The target is a DUF5615 domain-containing protein.

Target sequence: MARFLADENFNNQIVRGILRQSPDIDIVRVQDVDLSGADDPTVLAWASQEGRIVLTHDVATMTTFAYQRIQAGLSMPGLFEVSRRVPVGLAIEEIILIAECSIEGEWEGQVIFLPLR

Starting minibinder sequence: SREEFMRKAQKAGGLRPLRELLKELKRKKGIKAVKSSKELNRFFEFVVKEYKKRYPEIAKKMEQ

Predicted starting complex, target first:
């Protein structure tokens, strides 16, 4: 099953909703793993070490650093760019379904935009 | 692929029924963890078959 790291500014209602509806999903927040205030490269490196997909609303710098990791030949387990405009319920449904229908490593090197299109 | 099916289901408005069916079938089959992509593919194919049976109008929309 896919595992996740929610970036510090990621909507906590989505994280809480995922855990309420599917408590078996492994999701942690940057602030819960002593990474508060860490820059994007540090967050991505930690997620890589843990085999976690990063959940973020940041389409600018986070995406750039994710591609830089890929270009450098470094692991990038996945980056999910979640629109700030997506209804919370839809984001929860999509992330749960992806987690349930994926094995670890399936999203390596990929940046995926939610909602699914 | 599994991803492609999920994208089509979302477009057809059938994401929630798919998630609920997945949970039901995992529970009925006693599946707690899937060890490999082969096992997940076999299970997901079964889910797709059941989904199309239960929600034929959604499945029809997904073919557009």
């Amino acid at each position: 099953m896919a595992r996740f790291l929610a970036d510090e500014n990621f909507n906590n209602q989505i994280v809480r909703g995922i855990l309420r509806q599917s408590p078996d999903i492994d999701i942690v927040r940057v602030q819960d793993v002593d990474l508060s205030g860490a820059d994007d490269p540090t967050v991505l490196a930690w997620a890589s070490q843990e085999g976690r997909i990063v959940l973020t609303h940041d389409v600018a710098t986070m995406t750039t650093f994710a591609y830089q990791r890929i270009q450098a030949g470094l692991s990038m387990p996945g980056l999910f760019e979640v629109s700030r405009r997506v209804p919370v319920g839809l984001a929860i449904e999509e992330i749960i379904l992806i987690a349930e229908c994926s094995i670890e490593g399936e999203w390596e090197g990929q940046v995926i935009f939610l909602p699914l299109r | 692929s599994r991803e492609e099916f999920m994208r089509k289901a979302q477009k057809a408005g059938g994401l929630r029924p798919l998630r609920e069916l997945l949970k039901e079938l995992k529970r009925k089959k006693g599946i707690k963890a899937v060890k490999s992509s082969k096992e997940l593919n076999r299970f997901f194919e079964f889910v797709v078959k059941e989904y199309k049976k239960r929600y034929p109008e959604i499945a029809k929309k997904m073919e557009q």

All structures and binding outcomes here are computed predictions, not experimental measurements.

## Mutant 1: R19K

R19, on binder helix 2, hydrogen-bonds to target Q21 and lies against E93 and I96. Computationally, the binder carrying R19K binds less well than the starting design, which remains the current lead. The mutant has no reliable docked position. Lysine keeps the charge, so the site probably needs arginine's longer reach or its broad, hydrogen-bonding guanidinium group.

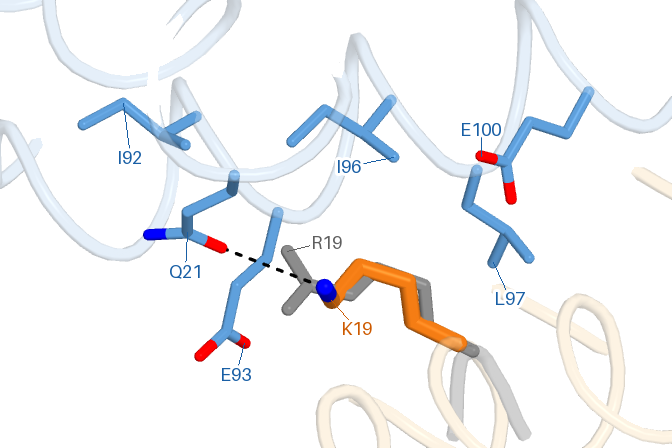
R19K, with the old side chain in gray, the new one in orange, and target residues including Q21, E93 and I96 in blue. Throughout, dashed lines are the polar contacts of just the one model drawn; a bond that most other predictions lack is treated as absent in the text.

## Mutant 2: R16K

Binder R16, a turn earlier on helix 2, rests against target E93. Predicted binding strength for R16K seems level with the current lead, and the mutation is not kept. Lysine still meets E93, while binder R7 picks up a hydrogen bond to the backbone of target R117. Either basic residue apparently serves at position 16.

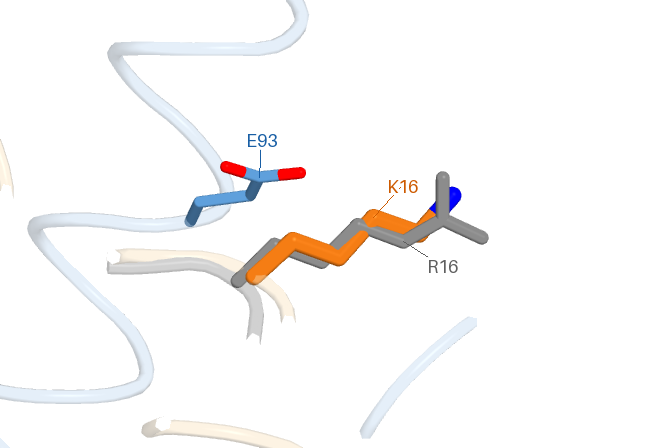
R16K beside target E93.

## Mutant 3: S37M

S37, on binder helix 3, only grazes target I103. The modeled complex suggests that S37M tightens binding, and this mutant becomes the current lead.

Methionine lies against target I103 and E106, probably covering surface that serine is too short to reach. Elsewhere, binder M6 trades target I98 for L116, binder R7 hydrogen-bonds to the target R117 backbone, and binder E3 ends up near the like-charged target E106.

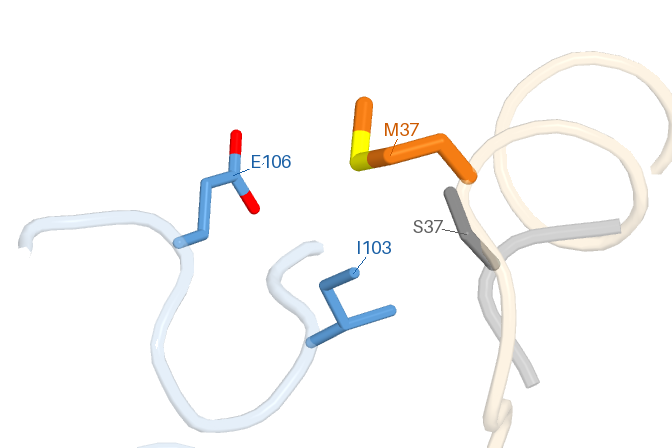
S37M with target I103 and E106.

## Mutant 4: R2M

R2, on binder helix 1, hydrogen-bonds to the backbone of target C101 and forms a salt bridge with E106. With R2M, the binder's predicted grip is greatly loosened, so arginine stays. No convincing bound arrangement emerges. Methionine has neither a charge nor a side-chain hydrogen-bond donor, which suggests that these polar links anchor the start of the helix.

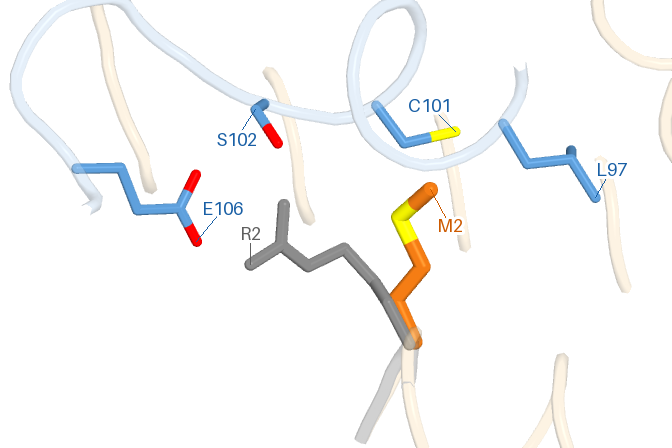
R2M laid onto the earlier design's pose, near target C101, S102 and E106.

## Mutant 5: E3K+K23H

Binder E3 touches target W107 and sits near the acidic E106, while binder K23, on helix 2, just brushes target Q21. Judged against the current lead, E3K+K23H confers much better predicted binding, and both mutations are carried forward.

K3 contacts target W107 and L116, and H23 leans on target E100 and hydrogen-bonds to it. Binder M6 regains target I98 but leaves C101 and L116. Relief of charge repulsion and the new hydrogen bond are both plausible causes, and this pair cannot separate them.

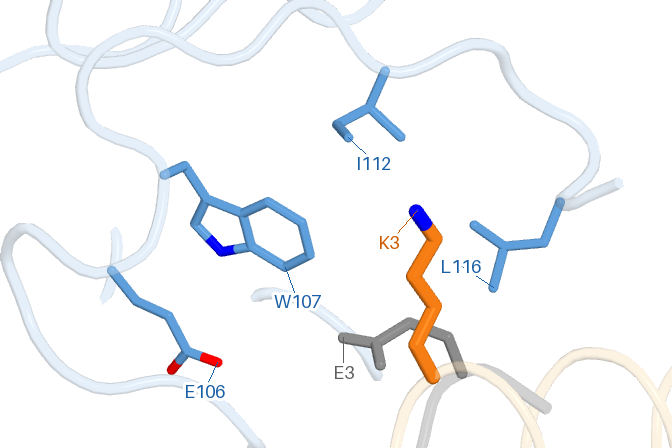
E3K with target E106, W107 and L116.

## Mutant 6: M6Y+R7G

On binder helix 1, M6 sits against target L97 and I98, and its neighbor R7 runs along target L116 and R117. For M6Y+R7G, predicted binding deteriorates sharply, and the pair is dropped. The binder cannot be placed with confidence. A rigid tyrosine may not fit where methionine does, while glycine removes a contacting side chain and tends to destabilize helices. Either could be responsible.

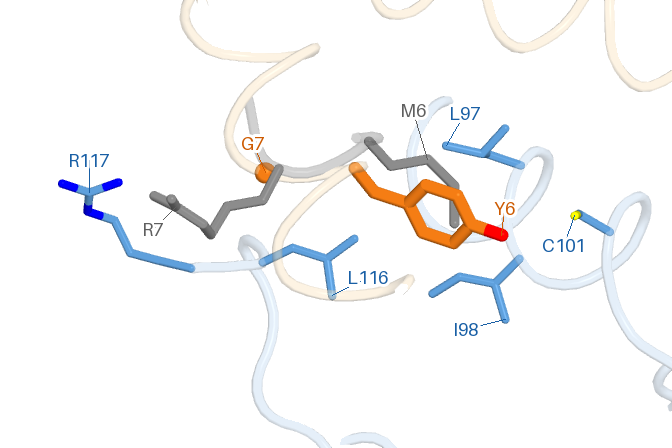
M6Y+R7G with target L97, I98, L116 and R117.

## Mutant 7: L40H

L40, on binder helix 3, covers target C101 and S102. Computationally, the L40H binder compares very unfavorably with the current lead, so leucine is retained. The mutant's position on the target is uncertain. The likely difficulty is burying a polar, flat imidazole in a spot suited to an aliphatic side chain.

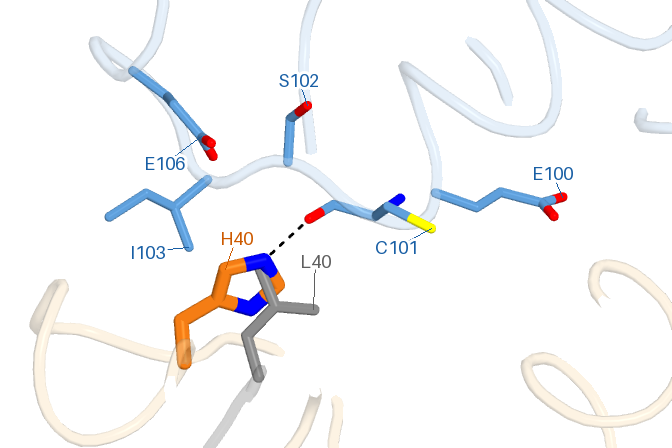
L40H with target C101, S102 and I103.

## Mutant 8: L18F+V34M

Binder L18, on helix 2, contacts target L97, and V34, in a binder loop, has only a glancing contact with target I103. Predicted binding for L18F+V34M seems far weaker than for the current lead, and neither mutation is kept.

The binder shifts on the target. F18 finds no stable partner, M34 merely skims target C101, E106 and W107, and the salt bridge from binder K26 to target E100 is lost. Extra bulk at either position may push the binder out of register.

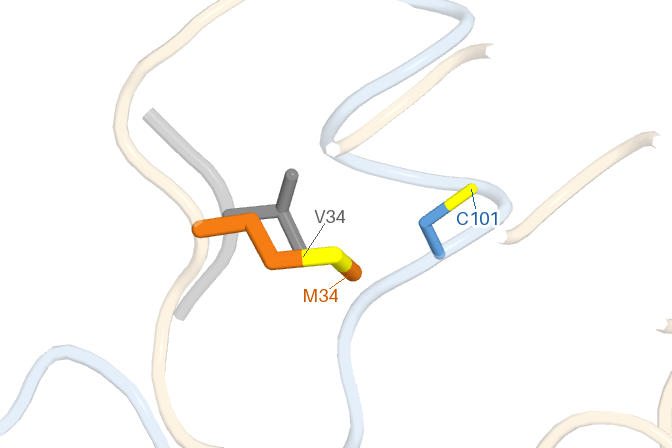
V34M near target C101, with the old binder laid onto the new pose.

## Mutant 9: L22Y+K26T

Further along helix 2, binder L22 touches target C101, and binder K26 pairs with target E100. Modeling suggests that L22Y+K26T loosens binding severely, leaving the current lead in place. There is no dependable complex to inspect. Threonine cannot make the salt bridge and tyrosine may crowd the surface around C101, but their shares of the loss are unknown.

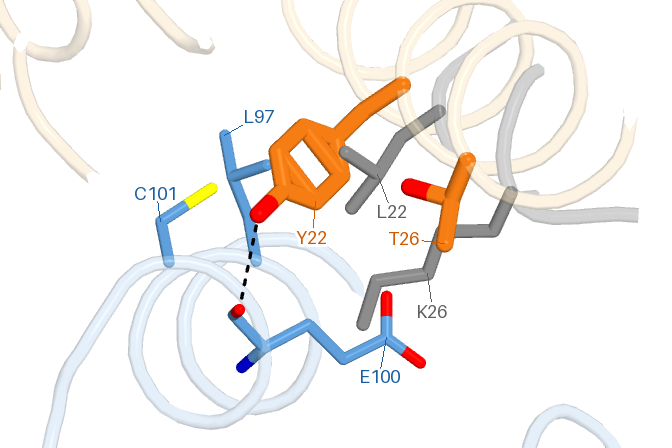
L22Y+K26T with target L97, E100 and C101.

## Mutant 10: K3L

Binder K3 lies against target W107 and L116. With K3L, the predicted grip on the target tightens, and this becomes the current lead.

Leucine keeps both contacts and adds target I98, while binder M6 recovers target C101. These neighbors are nonpolar, so a hydrophobic side chain probably suits them better than either glutamate or lysine. A positive charge appears unnecessary here, despite the nearby target E106.

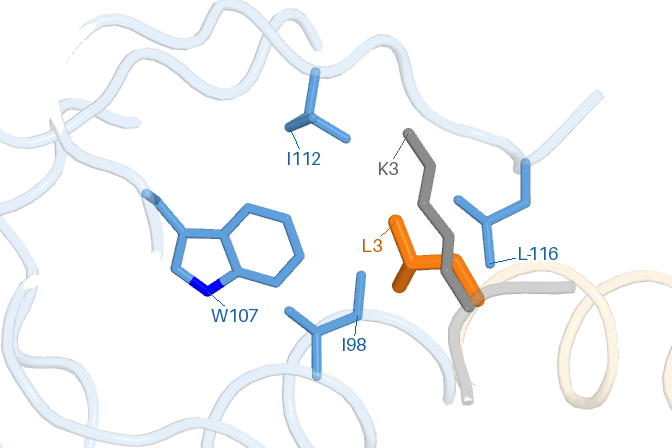
K3L with target I98, W107 and L116.

## Mutant 11: R16Y

In the current lead, binder R16 both touches target E93 and forms a salt bridge with it. R16Y confers diminished predicted binding and is set aside.

Tyrosine still rests on E93 but cannot pair with its charge, and binder K26 loses its bridge to target E100. Since lysine is tolerated in mutant 2, the preference seems to be for a flexible, basic residue beside this acidic patch.

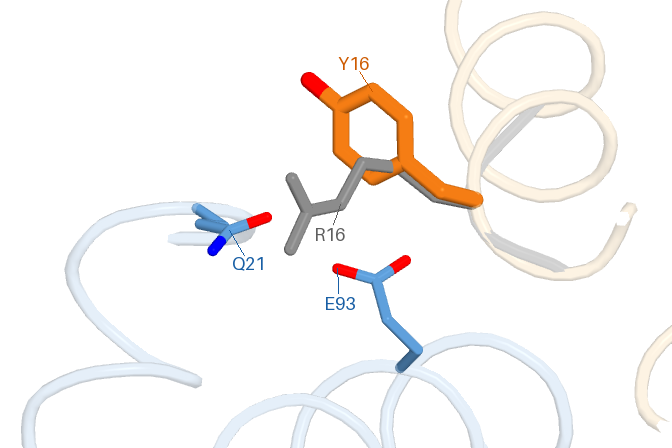
R16Y with target Q21 and E93.

## Mutant 12: R16K+H23R

Binder R16 bridges to target E93, while binder H23 contacts target S22 and E100 and hydrogen-bonds to the latter. For R16K+H23R, computed binding deteriorates relative to the current lead, and the pair is not adopted.

K16 touches E93 without the salt bridge. R23 leaves E100 to bond with the backbone of target Q21, and binder K26 loses its E100 bridge too. R16K alone is neutral in the starting design, so suspicion falls mainly on H23R and the weakened hold on E100.

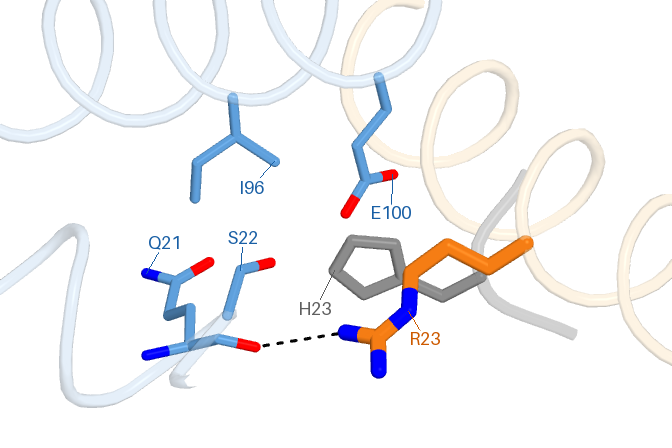
H23R with target Q21, S22 and E100.

## Mutant 13: R7K+R19Q

Binder R7 lies along target L116 and R117. Binder R19 hydrogen-bonds to target Q21, forms a salt bridge with E93, and covers I96 and L97. Computationally, R7K+R19Q binds far less well than the current lead, and both arginines stay.

K7 keeps the same partners. Q19 still reaches Q21, I96 and L97 but loses E93, and the bridge from binder K26 to target E100 also goes. Together with mutant 1, this points toward position 19, which may need both arginine's charge and its shape, although R19Q is not tested alone.

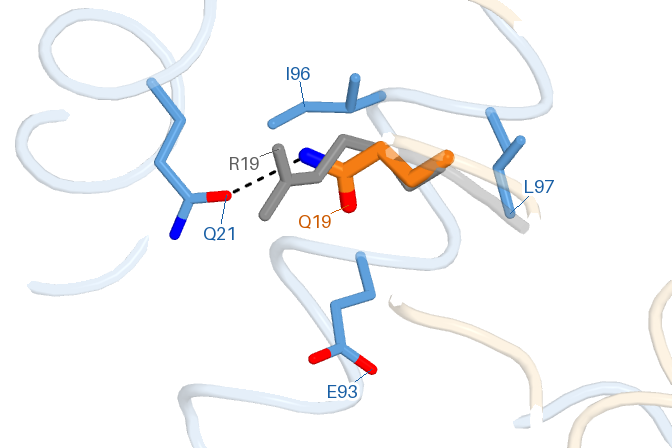
R19Q with target Q21, E93, I96 and L97.

## Mutant 14: M6N

Binder M6 now nestles among target L97, I98, C101 and L116. Predicted binding strength for M6N seems far lower than for the current lead, so methionine remains.

The binder moves, N6 hydrogen-bonds to target E100, and the salt bridges from binder R16 and K26 break. A short, polar amide presumably cannot fill this hydrophobic patch, and its new bond is poor compensation.

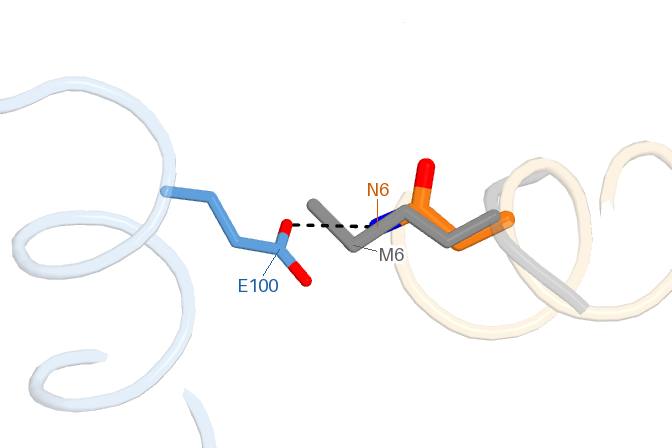
M6N with target E100, the old binder laid onto the new pose.

## Mutant 15: L22F+K26R

Binder L22 contacts target L97 and C101. Binder K26 lies against target E100, pairing with its charge and hydrogen-bonding to its backbone. Modeling suggests that L22F+K26R greatly loosens binding, and the pair is discarded.

No well-defined binding mode appears. Both mutations preserve chemical class, so shape is the likelier problem. Mutant 9 also puts a ring at position 22, but both mutants alter K26 as well, so the ring cannot be singled out.

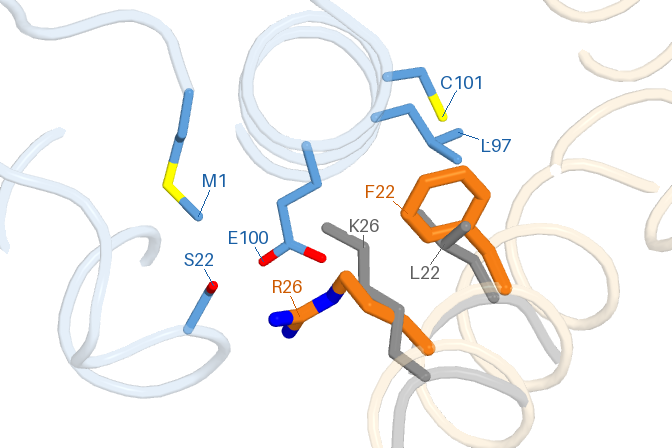
L22F+K26R laid onto the earlier design's pose, with target L97, E100 and C101.

## Mutant 16: R7E+R16K

Binder R7 rests on target L116 and R117, and binder R16 pairs with target E93. With R7E+R16K, the predicted grip stays about as it was, and the current lead is unchanged.

E7 keeps both contacts despite the charge reversal, and K16 touches E93 without a salt bridge. Unless the two effects cancel, neither the charge at position 7 nor that particular bridge matters much.

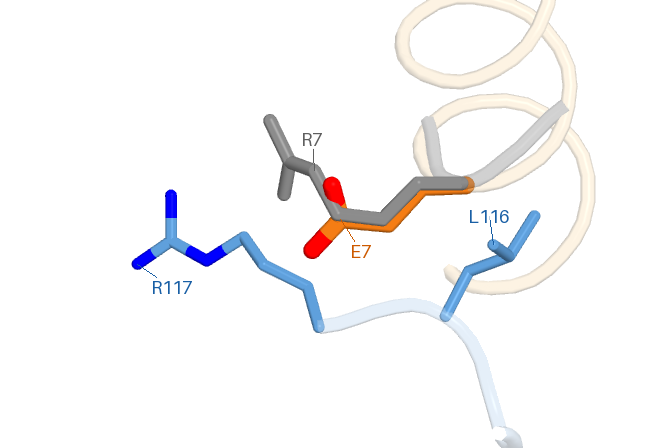
R7E with target L116 and R117.

## Mutant 17: A33E+F43W

Neither A33, in the binder loop, nor F43, on binder helix 3, makes a lasting contact with the target. Judged against the current lead, A33E+F43W confers improved predicted binding, and both mutations are carried forward.

E33 hydrogen-bonds to the backbone of target M1, while W43 still has no consistent target partner. Binder L22 loses target L97, and binder K26 loses its bond to the target E100 backbone. The new loop contact may help, or tryptophan may steady the binder's own fold, but the contacts do not settle which.

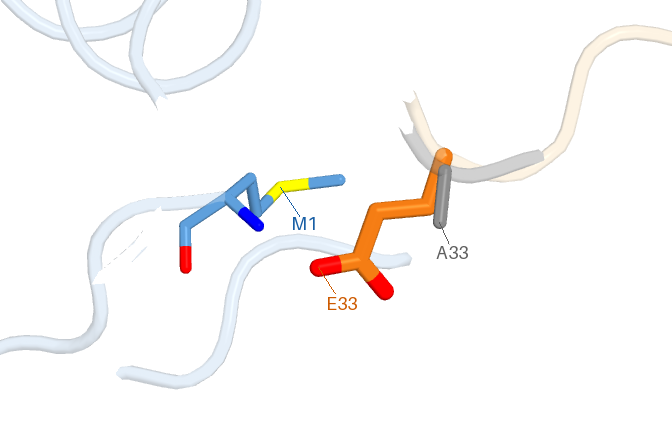
A33E with target M1.

## Mutant 18: S36N

S36, in the binder loop, makes only marginal contact with target I103. For S36N, predicted binding is essentially unchanged, and serine stays. Asparagine engages I103 no more closely, as one might expect for a swap of small polar residues at the rim of an interface.

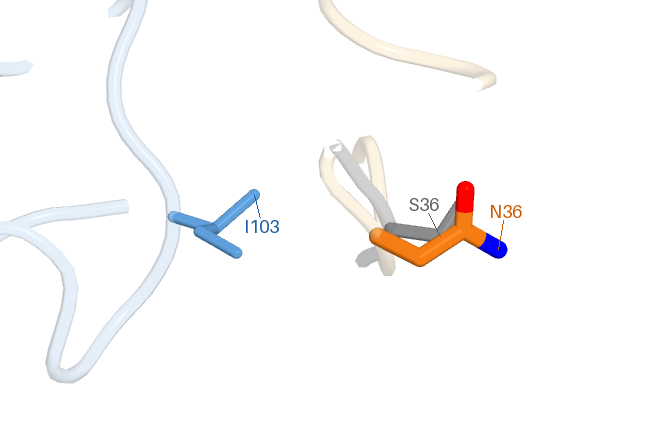
S36N with target I103.

## Mutant 19: M6R+R19K

Binder M6 occupies the patch formed by target L97, I98, C101 and L116, while binder R19 engages target Q21, E93, I96 and L97. Computationally, M6R+R19K binds much less well than the current lead and is rejected.

The mutant settles into no trustworthy orientation. R19K is already unfavorable alone, and placing a charge in the hydrophobic site at position 6 probably adds to the damage.

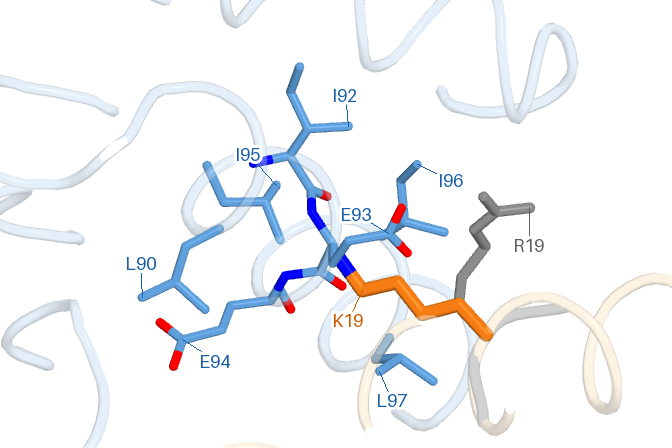
R19K, with the mutant laid onto the earlier design's pose, near target E93, I96 and L97.

## The final design

The best design overall is mutant 17, which carries E3L+K23H+A33E+S37M+F43W relative to the start. It is predicted to bind far better than the starting design, and its interface is modeled with confidence.

Final sequence: SRLEFMRKAQKAGGLRPLRELLHELKRKKGIKEVKSMKELNRWFEFVVKEYKKRYPEIAKKMEQ

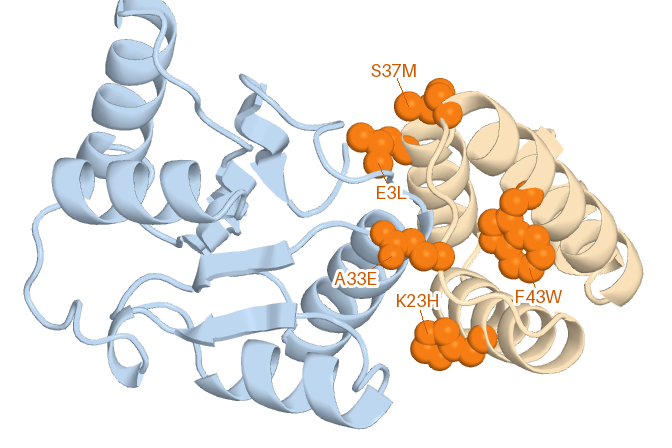
The final complex, with the target in pale blue, the binder in pale orange, and side chains that differ from the start as orange spheres.

## What this target wants from a binder

The predictions favor nonpolar cover over target L97, I98 and C101, extending to I103, W107 and L116. Binder L3, M6, L15, L18, L22, M37, L40 and F44 provide it. The clearest evidence is for leucine at positions 3 and 40 and methionine at 6 and 37.

Around that core, they favor specific polar partners: arginine at binder position 2 for target E106 and the C101 backbone, and arginine at 19 for target Q21 and E93. Paired mutations also support binder H23 and K26 facing target E100, and binder E33 together with W43. Binder positions 7 and 36 look more permissive, and 16 accepts arginine or lysine.

On the binder, the predictions argue against polar residues at 6 or 40, replacing R2 or R19, and tyrosine at 16. Less certainly, they disfavor an acid at 3, aromatic rings at 18 or 22, and changes that release target E100.